# Editing a minibinder against a methyl-accepting transducer domain-containing protein

The target is a methyl-accepting transducer domain-containing protein from a Synergistaceae bacterium.

Target sequence: MQKSREGVEEGVSIAHVAGDALEHIRKAIGSSVEDIRKIIATTDEEVAKSEKVISMIDTTASVMETTDDHVQNLAASMEETAAAMENVATGSQEVSETAEDLKRMTERFKVEKDEDWSNYNEGAGTRKLALSAN

Starting binder: SREAAKEHLARLKRRKELLKIIESLLEGLIESMSKGLKDIIEGAKSMSPEEIVRKFVAILMSVIDTYEKVIALIAEIPS

Co-folded model of the target and the binder:
Amino acid sequence: MQKSREGVEEGVSIAHVAGDALEHIRKAIGSSVEDIRKIIATTDEEVAKSEKVISMIDTTASVMETTDDHVQNLAASMEETAAAMENVATGSQEVSETAEDLKRMTERFKVEKDEDWSNYNEGAGTRKLALSAN
Amino acid sequence: SREAAKEHLARLKRRKELLKIIESLLEGLIESMSKGLKDIIEGAKSMSPEEIVRKFVAILMSVIDTYEKVIALIAEIPS
């Protein structure tokens, strides 16, 4: 079947018009692809930031657990210290009571000793000697 | 909260996934349009006007079909 010259010229004209229309559409689609690529790139940046936020939340939770453990350990140490201070206070009270008892015993010795000295020096008549302490 | 941050991350990953599907569909369309255009131009002298119009319409229908898929995918992108 022979294609007429008129049909060939019409076909070339239609092909040129179709080609121009398709090229315009293709360029518009290409522009859309570039816009989508930019949005994908921005979305990737937001994904990375979101992952960092989750990592920071996890780190903060770990620090809070460690801090809570330190507070519990400090509370236990403070209870132990308070118990030790009570023991020191009790021991100090016992030492003070023992010292008072010793003081009373030595005061008794001192009074008896002074009486012996007085009796020994009775013949001297006058006693006037105050040991300087003052 | 951690749960809110994980939910936001999941939405961003879904957005990226859908955008990459759309990108691939449009890149495929561009490639097929380029091939179709080349066929029309190189074959214009050997094709009847009816054949040229039929090929042009087929390319346009492919564009329309692809954009219907793209619109549906855009509607699925989480806010």

Every complex here is a computed model, so each binding outcome is a prediction rather than a measurement.

1. What does L37→I do in the binder's first helix? It is predicted to strengthen binding, and this mutant becomes the current lead. Leucine lies against target G19 and L22, while isoleucine keeps only L22, and binder M33 loses target I29. Isoleucine is equally hydrophobic but branches nearer the backbone. That shape may fit better, though the contacts do not explain the gain.

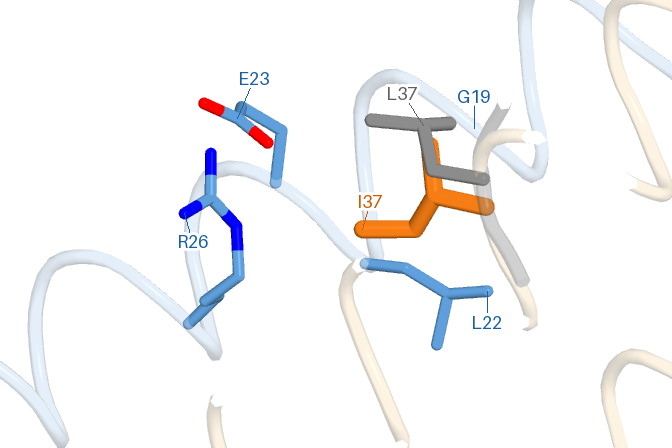
L37→I near target G19, L22, E23 and R26, with the old side chain gray, the new one orange and target residues blue. The close-ups each come from a single predicted structure, whose polar contacts are dashed; the text follows the consensus of the predictions, so the two can differ.

2. How does H8→Y, early in the first helix, compare with the current lead? Predicted binding is about the same, so the edit is not kept. Histidine only grazes target S50, and tyrosine grazes E46 and S50. The larger ring probably remains too peripheral to bury much surface.

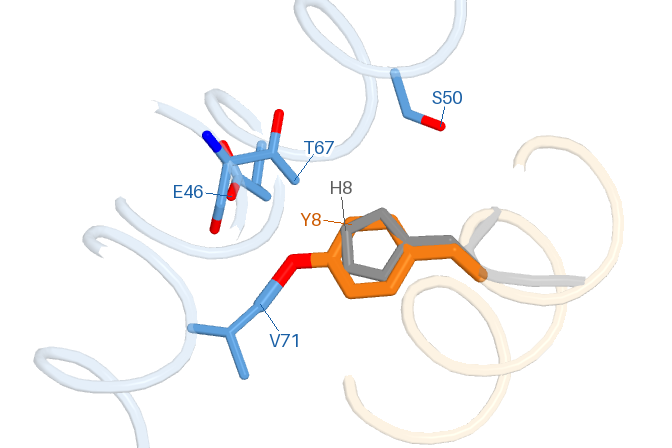
H8→Y near target E46, S50, T67 and V71, with the old binder laid onto the new pose.

3. What follows from S46→Q, at the end of the first helix? The mutant is expected to bind much like the current lead, which stays. Neither serine nor the longer glutamine makes steady contact with the target, so exchanging these polar side chains appears to matter little.

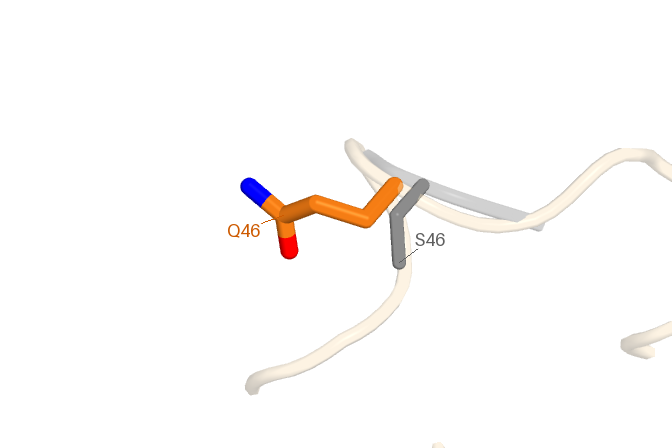
S46→Q, with no target residue close enough to be drawn.

4. What is the effect of I41→V in the first helix? No clear change in binding is predicted, and I41 stays. Isoleucine rests against target H16, whereas valine, one carbon smaller, only brushes A15 and G19. The H16 contact seems to contribute little.

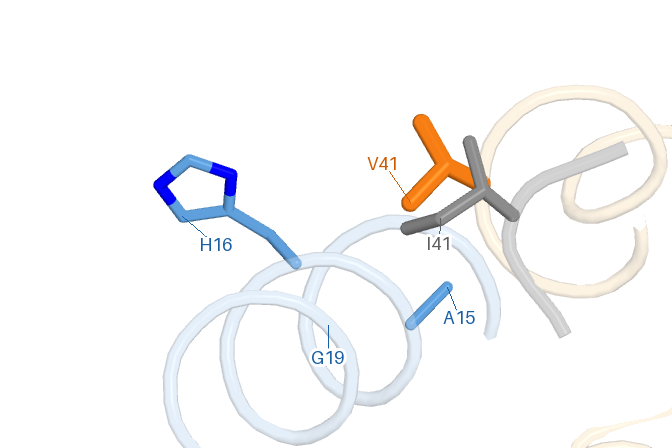
I41→V beside target A15, H16 and G19.

5. How does A5→V fare near the binder's N-terminus? It leaves predicted binding roughly unchanged and is not adopted. Alanine meets target I54, and valine extends this to S50 and V53. However, binder L9 loses target I54 and binder E23 loses target I40, so the added hydrophobic contact may be offset elsewhere.

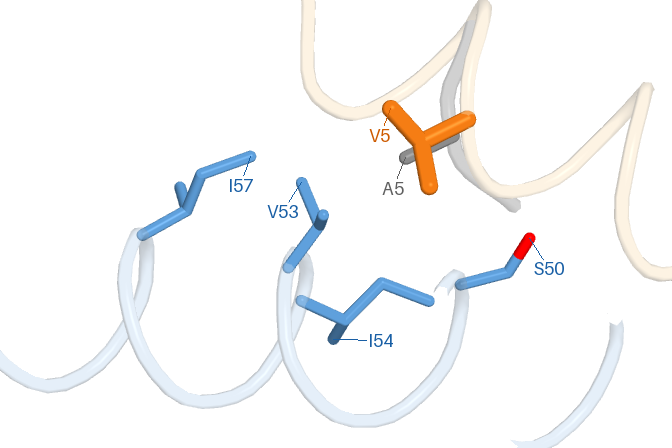
A5→V beside target S50, V53, I54 and I57.

6. What happens with P49→R, at the start of the second helix? Binding is expected to hold about level, and the current lead stands. Both proline and arginine lie against target I14. Arginine brings a positive charge but forms no salt bridge with nearby target E10, which may be why little changes.

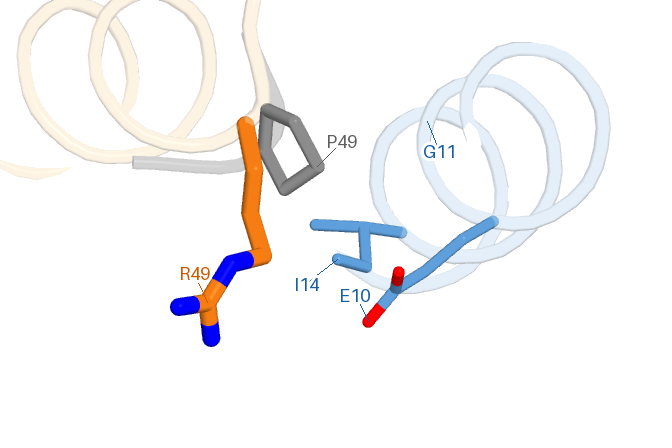
P49→R near target E10, G11 and I14.

7. Back in the first helix, what does I41→A do? This mutant is expected to be neither a stronger nor a weaker binder, and it is set aside. Alanine gives up isoleucine's contact with target H16 and makes no steady replacement. Together with the valine result, this suggests that position 41 needs little bulk.

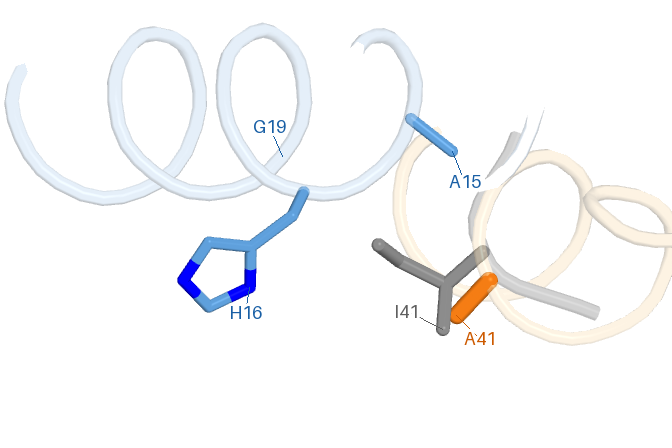
I41→A near target A15, H16 and G19.

8. What comes of K13→R/R15→N/L19→R/I37→K, all in the first helix? The set is predicted to weaken binding greatly and is dropped. The mutant cannot be placed reliably on the target, so only the old contacts can guide us. Binder K13 forms a salt bridge with target E51, and binder R15 forms one with target E46 while hydrogen-bonding to T43. Binder L19 covers target I36, I39 and I40, and binder I37 meets target L22. Putting charges against those hydrophobic patches is a plausible cause, but no edit is tested alone.

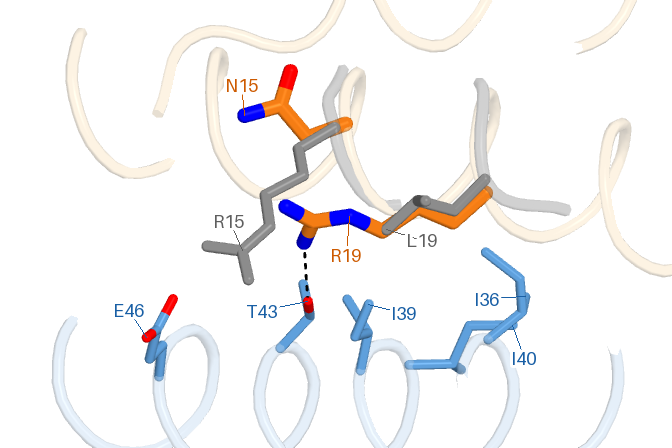
L19→R and R15→N near target I36, I39, I40, T43 and E46.

9. Where does I52→V, in the second helix, leave the design? Predicted binding stays about where it was, and I52 is retained. Isoleucine spans target G11, I14 and A15. Valine keeps I14 and A15 while binder P49 picks up G11, so a slightly smaller hydrophobic side chain seems able to serve this patch.

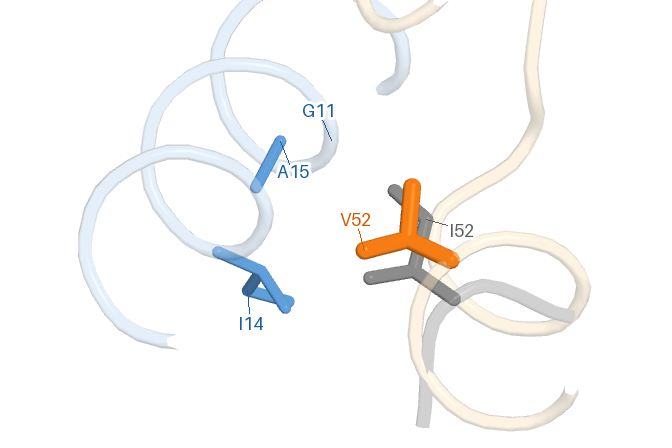
I52→V beside target G11, I14 and A15.

10. How does the first-helix set K16→Y/E23→K/L29→F/A44→V perform? The mutant is expected to be a far weaker binder and is not carried forward. Its position on the target is uncertain. In the current lead, binder K16 and E23 form salt bridges with target D44 and R37, respectively. Tyrosine removes the first charge, and lysine reverses the second, potentially repelling R37. Binder L29 and A44, which meet target I29 and V12, both grow and could crowd those sites. Any of these may contribute.

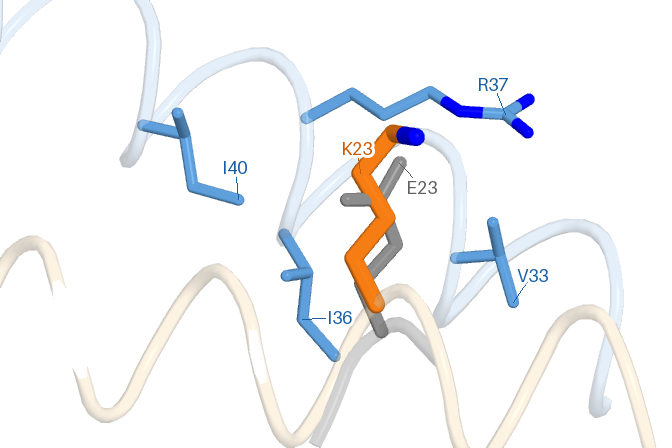
E23→K near target V33, I36, R37 and I40, with the mutant laid onto the earlier design's pose.

11. What does M33→Y do midway along the first helix? It is predicted to weaken binding, so methionine stays. Tyrosine keeps methionine's contacts with target L22, I25 and R26 and adds a hydrogen bond to the L22 backbone. Binder L26 also gains target S32, but binder I30, I40 and A44 lose target R26, A15 and V12, respectively. The rigid ring probably shifts the helix where flexible methionine can adapt, costing more than the hydrogen bond returns.

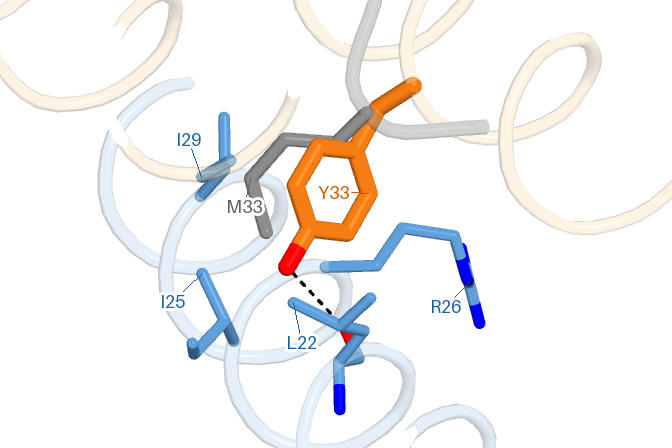
M33→Y among target L22, I25, R26 and I29.

12. What is the result of L9→A/R15→F/L29→V/F56→D, spread over both helices? A large loss of binding is predicted, and the current lead remains. Binder L9 covers target V47, S50, E51 and I54, whereas alanine only skims V47 and S50. F15 lies against target I39 and T43 but lacks arginine's polar bonds, and V29 still meets target I29. At position 56, a ring touching target A18, A21 and L22 gives way to a charge against A18 and L22. Lost hydrophobic cover and a poorly hydrated aspartate are likely costs, though their shares are unknown.

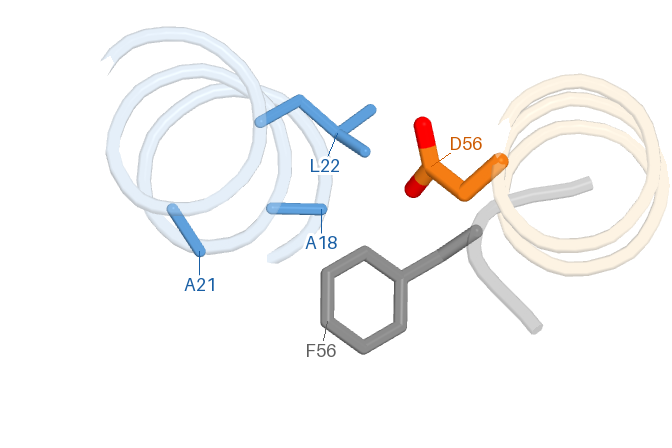
F56→D beside target A18, A21 and L22.

13. What is the result of R15→K/I30→Q/P49→K/F56→I, also spread over both helices? This mutant is expected to be a stronger binder and becomes the current lead, with all its edits joining L37→I. Q30 keeps isoleucine's contacts with target R26 and I29 and adds a hydrogen bond to the R26 backbone. K49 still meets target I14 and forms a salt bridge with E10, which arginine did not do in mutant 6. K15 stays against target T43 without arginine's hydrogen bond or its bridge to E46. I56 retains only target A18, while binder L60 now reaches target L22. The new polar bonds may outweigh the losses, but no single edit can be credited.

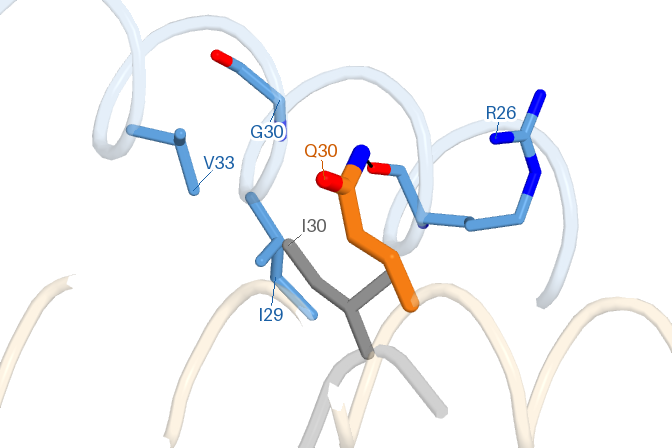
I30→Q beside target R26, I29, G30 and V33.

14. How does L12→D/K16→N/L19→A/L29→A, along the first helix, compare with the current lead? These edits are predicted to weaken binding and are not kept. Like leucine, D12 lies against target E46 and V47. It adds a hydrogen bond to S50 but puts a negative charge close to that of E46. N16 trades the salt bridge with target D44 for hydrogen bonds to T43, D44 and the I40 backbone. A19 meets target I36 and I40 instead of I39 and I40, and A29 loses target I29. The added hydrogen bonds apparently cannot make up for repulsion and reduced hydrophobic bulk.

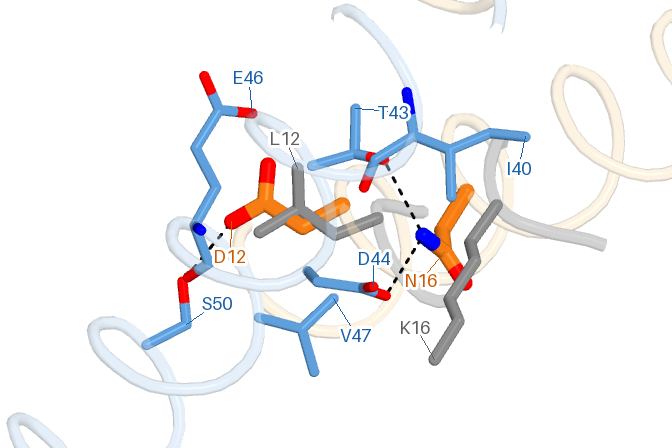
L12→D and K16→N near target I40, T43, D44, E46, V47 and S50.

15. What happens with E23→I/L29→M/I40→T/I52→A? The mutant is expected to be a much weaker binder, so the current lead is unchanged. I23 lies against target I36, R37 and I40 but cannot form glutamate's salt bridge with R37. M29 still meets target I29, and the more polar T40 still meets target A15. In the second helix, A52 only grazes target G11 and loses A15, and binder K49 loses its bridge to target E10. Missing charge pairs and thinner hydrophobic cover around A15 could both matter.

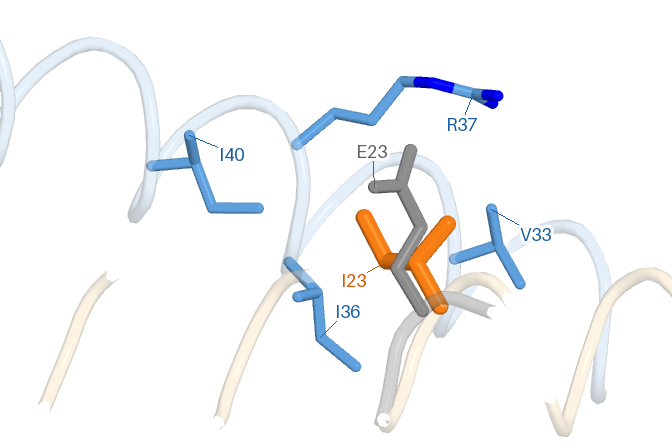
E23→I beside target V33, I36, R37 and I40.

16. What follows from L12→I/L19→M/A44→F/I59→T? The combination is predicted to weaken binding sharply and is discarded. I12 keeps target E46 and V47, M19 adds target I36 to I39 and I40, and T59 still meets target L22. F44 spreads from target V12 onto G11 and A15. Elsewhere, binder K15, I41 and K49 lose contact with target T43, H16 and E10, respectively. The contacts do not clearly explain so large a drop, though a bulky ring at 44 or a polar group beside L22 may be unfavorable.

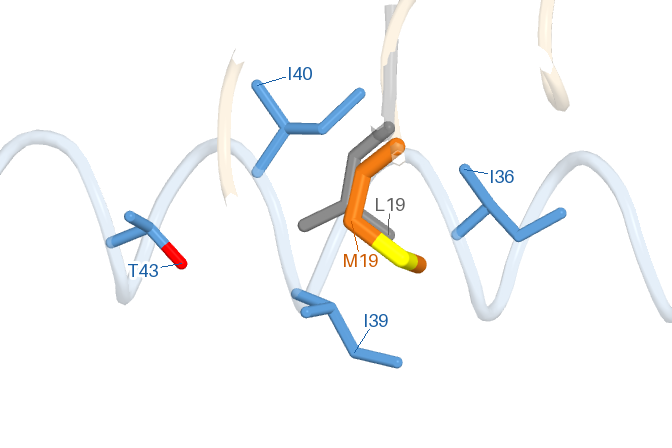
L19→M near target I36, I39, I40 and T43.

17. What does H8→M do early in the first helix? Predicted binding is essentially unchanged, and H8 stays. Methionine, like histidine, only brushes target S50, while binder I22 loses target I36. As with tyrosine, the side chain here seems too peripheral to matter.

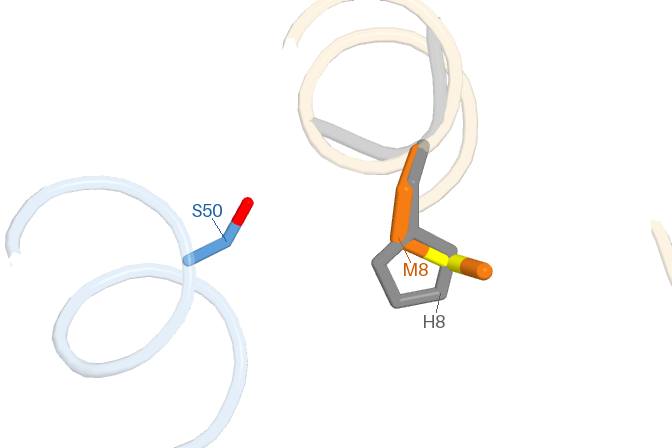
H8→M near target S50.

The best design overall is mutant 13, which carries R15→K/I30→Q/L37→I/P49→K/F56→I. It is expected to be a far stronger binder than the starting design, and its interface is modeled with confidence.

Final binder: SREAAKEHLARLKRKKELLKIIESLLEGLQESMSKGIKDIIEGAKSMSKEEIVRKIVAILMSVIDTYEKVIALIAEIPS

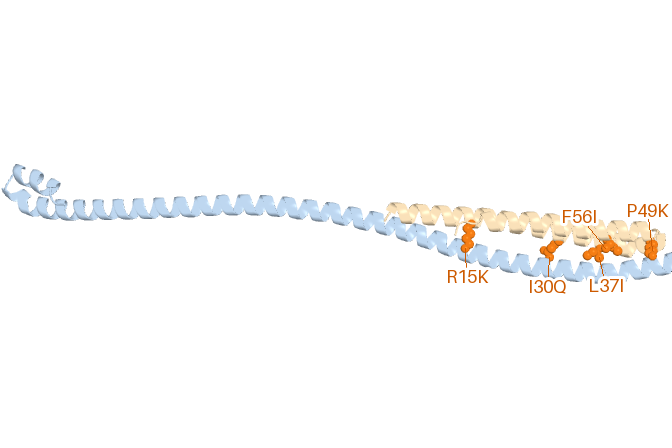
The whole final complex, with the target pale blue, the binder pale orange and side chains that differ from the start as orange spheres.

The predictions favor a long hydrophobic strip against this helical target. Binder L9 and L12 cover the area around target V47, binder L19 covers target I39 and I40, and binder L26 and L29 meet target I29. Around target L22, the favored design uses flexible methionine at binder position 33, isoleucine at 37, and the aliphatic I59 and L60. Binder I40, A44, I52 and I56 continue the strip toward target G11, V12, A15 and A18.

Complementary charges flank this strip: binder R2, K13, K16 and K49 pair with target D58, E51, D44 and E10, and binder E23 and E27 pair with target R37. Binder Q30 adds a hydrogen bond to the target backbone. Binder positions 8, 41 and 46 tolerate the replacements tried, as do 5 and 52 with valine.

The predictions disfavor tyrosine at binder position 33. Less certainly, because the edits come in groups, they argue against charges on the hydrophobic strip, an acid beside target E46, loss of the acid at 23, shrinking the leucines at 9, 19 and 29, and enlarging A44.